# Substitutions in a minibinder against a Nitrospirota DNA methylase

Target, a DNA methylase from a Nitrospirota bacterium (possibly a single domain): MTDAERLLWLKICRKQLKGYQFYRQKIIGNYIADFYCPKAKLIIELDGGQHYSGERKWKDRVRDEYMRSMGIKVLRFSDKEIFRNLRGIIEEIWSYLYL

Starting minibinder, 94 residues: QPAPRLTRREAKRAFRSVAYAVGQVDLNDEEQLEAVLSRIARLQRQLRQQQQQQDEDDDDEADDEDERMAIRYFRRLLAMYRRLRRRLRALRAQ

Co-folded model of the target and the binder:
């Protein structure tokens, strides 16, 4: 688990975000989601590398399409965004967790 | 009744058995490829089911080494499955 993943997990674990349960490394179909909240149908993906190859972007699109067909929203952030603006990322995630 | 959860040692043994079969498969034999693909998929389903059962337990104690190891095996099984699936498709296109 990367440092960015560890930092985000510390802010979303133990139902501390509106009482919503998150899971790490959740197997969904033939994919593994970095973080998943079943109640909100929300996946959070951290992009640990600056991989802008066409093959990588194609694979990400296919994965996201599969998740969307399941009614699952995918939020994707870079490690850099985690380190620079973790608070803003938490606020964005929070906005997808309605009570 | 849910299937028994694989321990770290059991998951390692199951993974090694599948990996051996992958290493021995005749890449020109569609029947063998299909058989090995089925074995991979079976272990993947077991690991997926095991994680779902664990998610119903104590969730924040889930930094369990057995679970982390099972996820590593699941990633490796995915890579094997995709590689052999591509080979099977190529063989059928000949």
């Amino acid at each position: 688990m990367t440092d960015a993943e560890r930092l985000l997990w510390l802010k979303i674990c133990r139902k501390q975000l509106k009482g919503y349960q998150f899971y790490r490394q959740k197997i969904i179909g033939n994919y593994i989601a970095d973080f998943y909240c079943p109640k909100a149908k929300l996946i959070i993906e951290l992009d640990g590398g600056q991989h802008y190859s066409g093959e990588r972007k194609w694979k990400d699109r296919v994965r996201d399409e599969y998740m969307r067909s399941m009614g699952i929203k995918v939020l994707r952030f870079s490690d850099k965004e985690i380190f620079r603006n973790l608070r803003g990322i938490i606020e964005e995630i929070w906005s997808y967790l309605y009570l | 009744q849910p299937a028994p959860r694989l321990t770290r040692r059991e998951a390692k043994r199951a993974f090694r058995s599948v990996a051996y079969a992958v290493g021995q498969v005749d890449l020109n034999d569609e029947e063998q490829l299909e058989a090995v693909l089925s074995r991979i998929a079976r272990l993947q389903r077991q690991l997926r089911q095991q994680q779902q059962q664990q998610d119903e337990d104590d969730d924040d104690e889930a930094d369990d080494e057995d679970e982390r190891m099972a996820i590593r095996y699941f990633r490796r099984l995915l890579a094997m499955y995709r590689r052999l699936r591509r080979r099977l498709r190529a063989l059928r296109a000949q």

The site centered on target residues 23 to 32, a stretch of strand and loop where hydrophobic Ile27 and Ile32 lay among polar and basic side chains. From the binder's second helix, Gln51 hydrogen-bonded to the backbone of target Gln25 and Ile27, and Asp55 formed a salt bridge with target Lys26. The following binder loop reached target Cys13 and Arg14, while the third helix lay across target Gln25, Ile27, Asn30 and Ile32.

All structures and changes in binding described here were computed, and none was measured.

## Mutant 1: R83A

Binder Arg83, in the third helix, had no stable contact with the target. Replacing it with alanine was predicted to impair binding, so the starting design remained the current lead. The mutant could not be placed reliably on the target, and the contacts did not explain the loss.

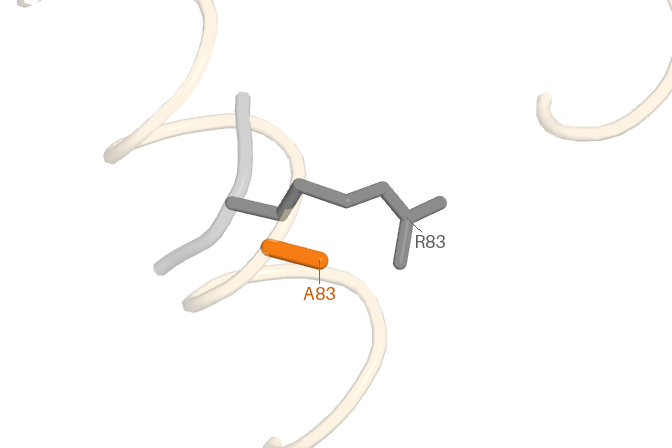
R83A, with the old side chain in gray and the new one in orange; target residues, blue in other close-ups, are too distant to be drawn. Dashes in these pictures mark polar contacts in a single prediction; the text follows the consensus of the predictions, so the two can differ.

## Mutant 2: F74V+R82D

In the binder's third helix, Phe74 rested against target Ile27 and Ile32, and Arg82 hydrogen-bonded to the backbone of target Asn30. With valine and aspartate in their places, the modelled interface deteriorated, and the pair was dropped.

No dependable binding geometry emerged. Valine may have been too short to cover the isoleucines, and aspartate cannot donate a hydrogen bond as arginine does, but the two effects could not be separated.

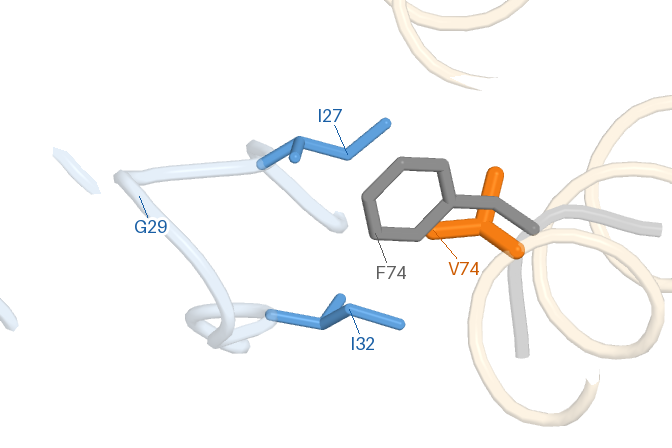
F74V beside target Ile27, Gly29 and Ile32.

## Mutant 3: D60W

Tryptophan replaced binder Asp60, a loop residue that touched target Cys13 and Arg14 and hydrogen-bonded to the latter's backbone. The substitution was expected to hurt binding and was not kept. The mutant's position on the target was uncertain. A bulky indole was plausibly a poor substitute for a small carboxylate that accepted a hydrogen bond in basic surroundings.

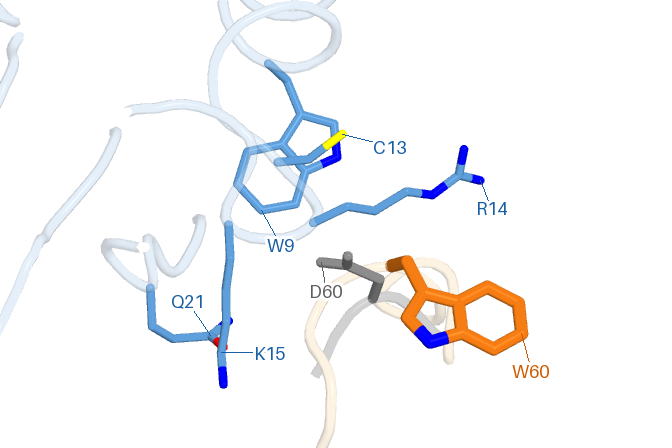
D60W with target Trp9, Cys13, Arg14, Lys15 and Gln21.

## Mutant 4: L78F

Binder Leu78, which lay against target Asn30 from the third helix, became phenylalanine. Predicted binding was impaired, and leucine stayed. The complex was too uncertain for new contacts to be read, though a rigid ring may have been too large so close to the target loop.

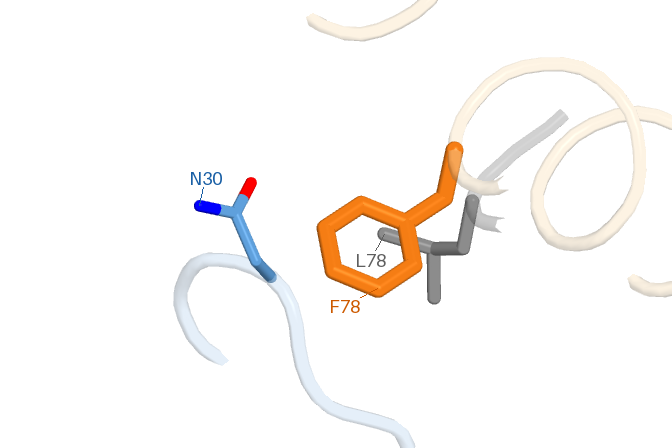
L78F next to target Asn30.

## Mutant 5: D59P

Proline was placed in the binder loop at Asp59, which made no consistent contact with the target. The modelled interface improved, and this mutant became the current lead.

Pro59 settled against target Gln21 and Tyr23, although the backbone of binder Asp55 lost its hydrogen bond to that tyrosine. Proline rings pack well against aromatic side chains and also restrict the backbone, so the gain may have come from both new contact and a stiffer loop.

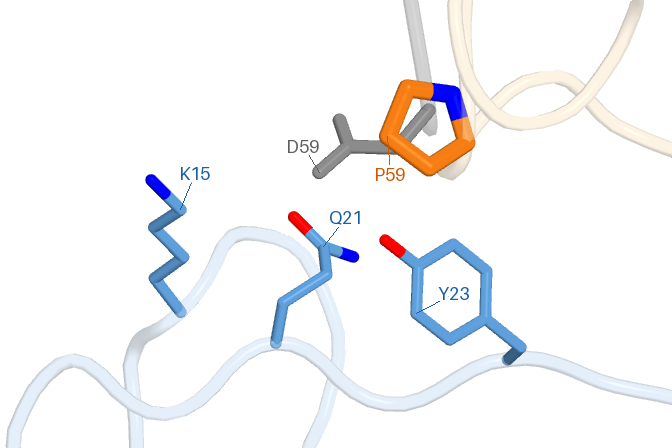
D59P with target Lys15, Gln21 and Tyr23.

## Mutant 6: D60T

In the current lead, binder Asp60 touched target Arg14 and hydrogen-bonded to its backbone and to target Gln21. Threonine here was predicted to impair binding severely and was discarded. No trustworthy arrangement of the complex was found. Threonine is small and polar, so the result suggested that the position depended on aspartate's charge or hydrogen-bonding geometry, beyond its size alone.

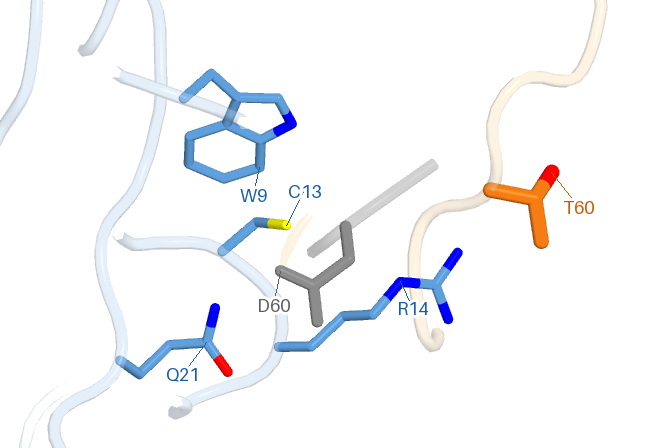
D60T laid onto the earlier design's pose, with target Trp9, Cys13, Arg14 and Gln21.

## Mutant 7: D60Q+F74I

Glutamine replaced binder Asp60, the partner of target Arg14 and Gln21, while isoleucine replaced binder Phe74 over target Ile27 and Ile32. Together they were expected to hurt binding greatly, and the current lead stood.

The mutant's contacts could not be assigned with confidence. Losing the carboxylate was a likely cause, given the tryptophan and threonine results, but a branched aliphatic residue at position 74 may also have contributed.

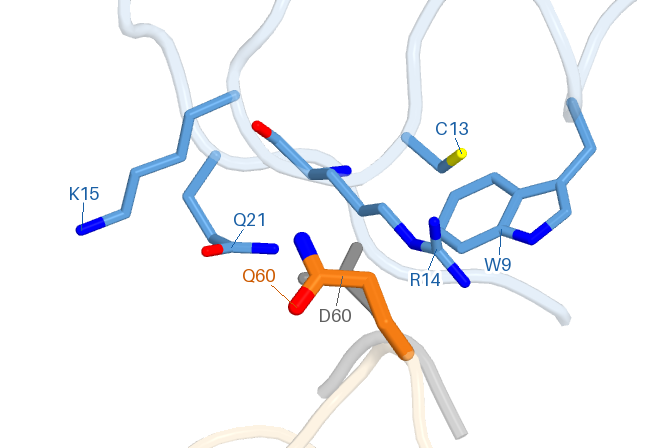
D60Q with target Trp9, Cys13, Arg14, Lys15 and Gln21.

## Mutant 8: Q52E+L78S

Binder Gln52, in the second helix, only grazed target Lys26, and binder Leu78 leaned on target Asn30. Changing them to glutamate and serine was predicted to improve binding, and both joined Pro59 in the current lead.

Glu52 remained at the fringe of target Lys26, whereas Ser78 hydrogen-bonded to the backbone of target Asn30, and binder Arg82 lost its own bond there. Binder Ile71 gained contact with target Ile32, and binder Phe74 with target Asn30. A small polar residue at 78 may have let the helix sit more snugly, which would fit the setback with phenylalanine. Glu52 could also have added attraction to the basic target, and neither substitution was tested alone.

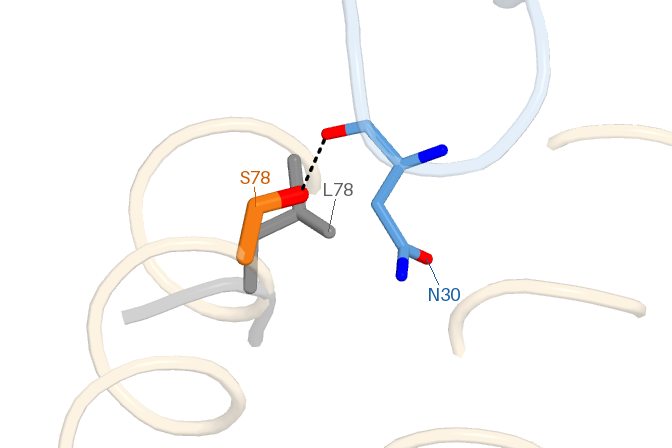
L78S beside target Asn30.

## Mutant 9: A62T

Ala62, in the binder loop, was in marginal contact with target Arg24. With threonine there, predicted binding was essentially unchanged, so alanine was retained.

Thr62 packed against target Trp9 and Arg24, and its backbone hydrogen-bonded to that arginine. However, binder Asp63 lost its salt bridge to the same residue, so gains and losses may have cancelled.

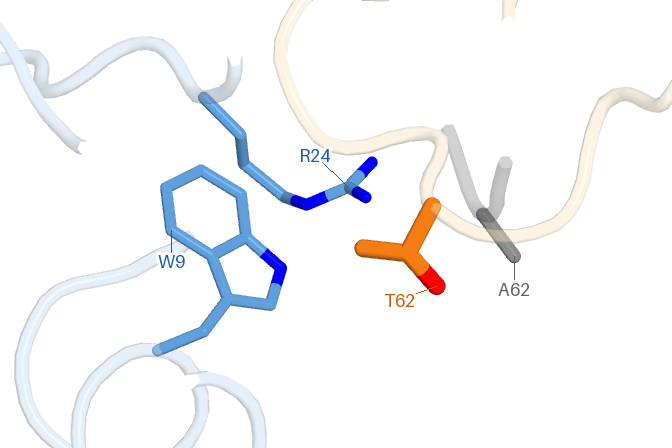
A62T with target Trp9 and Arg24.

## Mutant 10: L47E

Glutamate replaced binder Leu47, a second-helix residue that just brushed target Ile27. The modelled interface deteriorated, and the substitution was set aside.

Glu47 was similarly peripheral, but binder Ile71 no longer packed against target Ile27. A charge at the edge of this hydrophobic patch may have disturbed how the binder's helices sat over it.

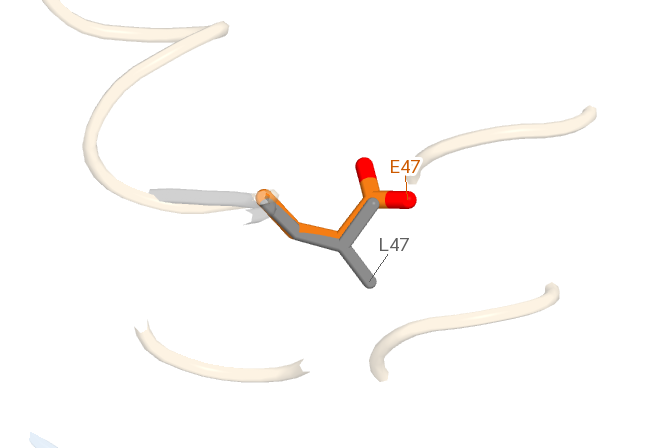
L47E, with no target residue near enough to be drawn.

## Mutant 11: R82L

Binder Arg82, by now only in glancing contact with target Asn30, became leucine. This was expected to help binding, and it was carried into the current lead.

Leu82 lay against target Asn30 and Tyr31, and binder Ser78 and Tyr81 both gained packing with that asparagine. A compact hydrophobic side chain probably suited the target tyrosine better than a flexible arginine that had already lost its hydrogen bond.

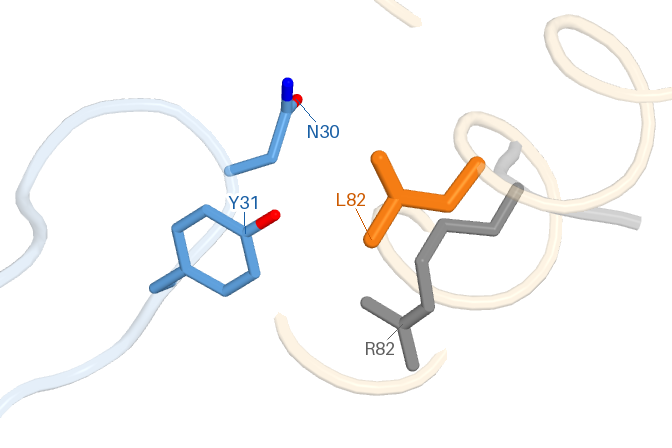
R82L with target Asn30 and Tyr31.

## Mutant 12: L82S

Serine replaced binder Leu82 where it met target Asn30 and Tyr31. The change was predicted to impair binding, and leucine was kept.

Ser82 made no lasting contact with the target. Target Asn30 also lost its hydrogen bond with binder Gln44 and its packing with binder Tyr81. This supported the inference that leucine's nonpolar bulk helped hold this end of the interface together.

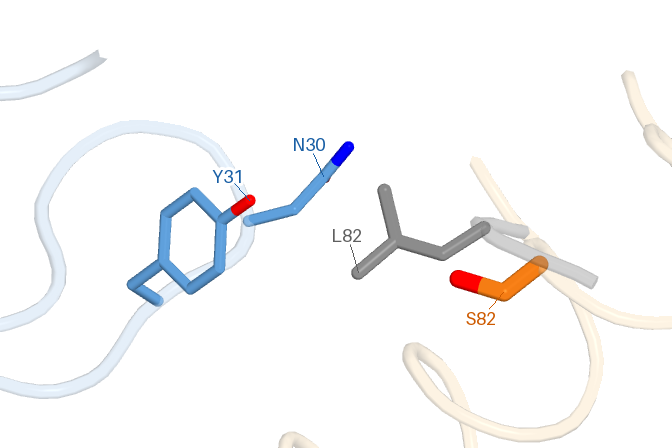
L82S with target Asn30 and Tyr31.

## Mutant 13: R42E

Binder Arg42, in the second helix, had no persistent partner on the target. Reversing its charge with glutamate was expected neither to help nor to hurt, and the current lead was unchanged. Glu42 did not engage the target either, which probably explained the indifference.

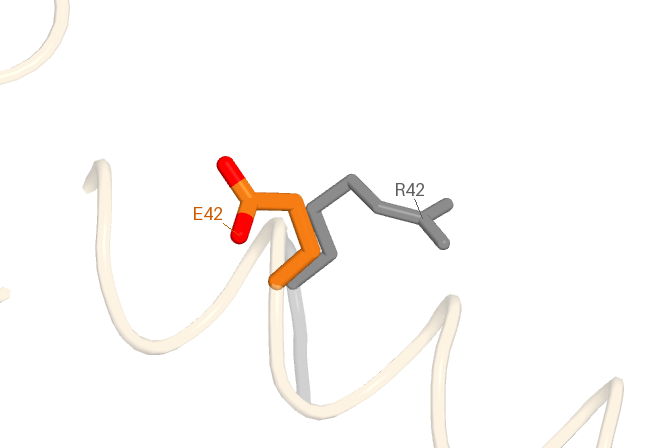
R42E, with no target residue within drawing distance.

## Mutant 14: D63S+Y81H

Serine replaced binder Asp63, which formed a salt bridge from the loop to target Arg24, and histidine replaced binder Tyr81, which met target Asn30 from the third helix. The modelled interface deteriorated, and neither substitution was retained.

Both new residues kept only faint contact with those partners, and binder Leu82 lost its packing with target Asn30 and Tyr31. The missing charge pair, the loosened third helix or both could have been responsible.

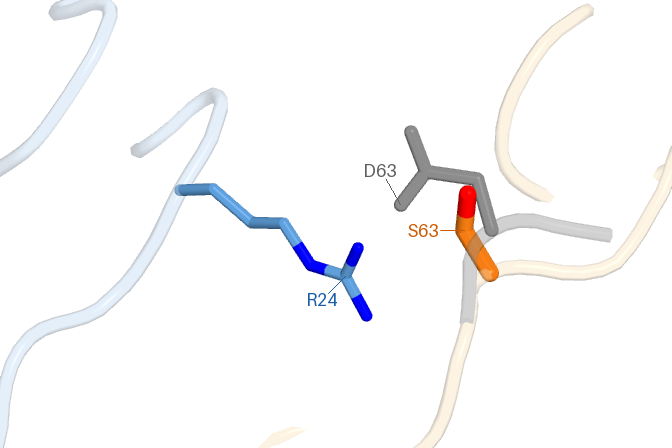
D63S beside target Arg24.

## Mutant 15: A62T

Binder Ala62, still only skimming target Arg24, was again changed to threonine, now with Leu82 present. The modelled interface was about as good as before, and alanine stayed.

Thr62 packed against target Trp9 and Arg24, this time without the backbone hydrogen bond or the loss of the neighboring salt bridge. A trade-off therefore could not explain both threonine results, and the added packing may simply have been worth little.

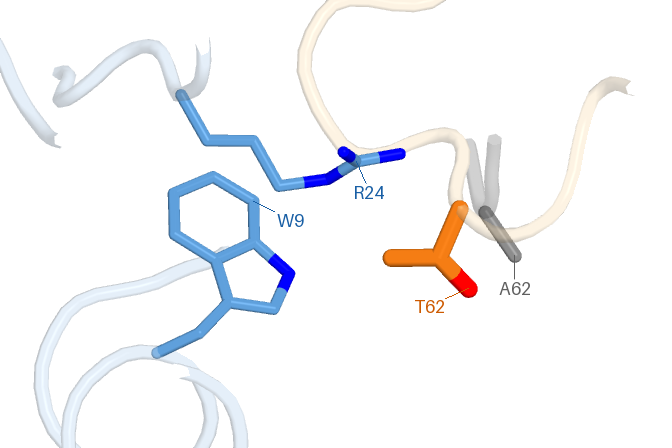
A62T alongside target Trp9 and Arg24.

## Mutant 16: F74H

Histidine replaced binder Phe74, which covered target Ile27, Asn30 and Ile32. Little change in binding was predicted, and the current lead kept phenylalanine.

Of those partners, His74 retained only Ile27, and binder Ile71 lost its contact with that residue. The contacts did not explain this tolerance. A flat ring may have been sufficient, but valine and isoleucine were only tried alongside other substitutions, so a need for one was not established.

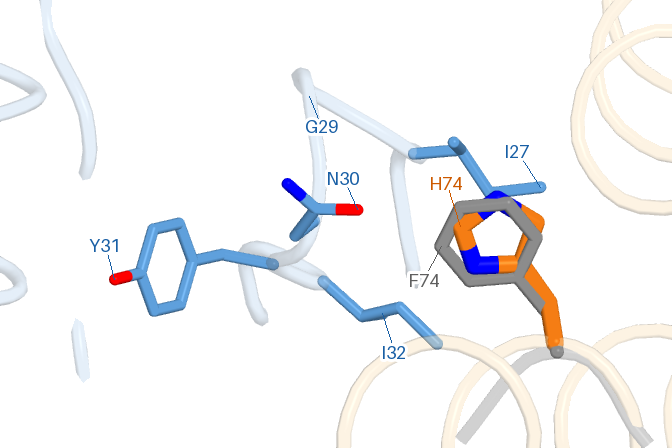
F74H with target Ile27, Gly29, Asn30, Tyr31 and Ile32.

## Final design: Q52E+D59P+L78S+R82L

Mutant 11 was the best design overall. Its predicted binding was far better than that of the starting design, and its interface was modelled with confidence.

Final sequence: QPAPRLTRREAKRAFRSVAYAVGQVDLNDEEQLEAVLSRIARLQRQLRQQQEQQDEDDPDEADDEDERMAIRYFRRLSAMYLRLRRRLRALRAQ

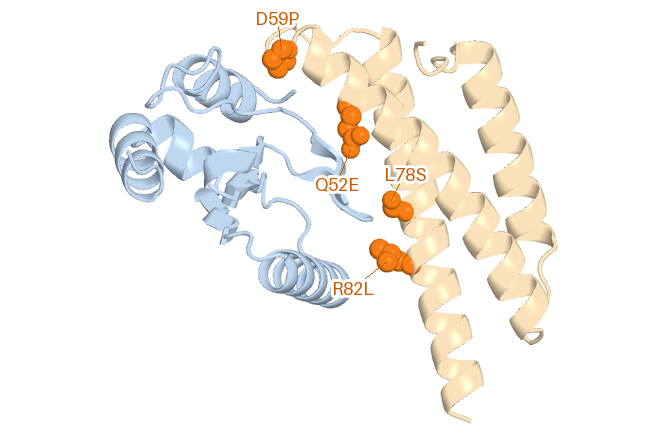
The whole final complex, with the target in pale blue, the binder in pale orange and the side chains that differ from the start as orange spheres.

## What the predictions favored for this target

At the center, the predictions favored hydrophobic cover for target Ile27 and Ile32, supplied by binder Ile71 and Phe74, with histidine tolerated at 74. Around it, binder Gln51 bonded to the target backbone, Asp55 paired with target Lys26, and Arg75 bonded to target Gln25. These polar residues and Ile71 were never varied, so their value was inferred from contacts alone.

In the binder loop, the preferred residues were proline at 59, against target Gln21 and Tyr23, and aspartate at 60, bonded to target Arg14 and Gln21. Near target Asn30 and Tyr31, the clearest preference was for hydrophobic leucine at binder position 82. A small hydrogen-bonding residue at 78, tyrosine at 81 and aspartate at 63 opposite target Arg24 were also favored, although the evidence came mainly from paired substitutions.

The predictions argued most strongly against replacing binder Asp60. They also disfavored a bulky ring at 78, a small polar residue at 82, a negative charge at 47 and alanine at 83. The last two showed that a binder residue with little or no target contact was not necessarily free to change.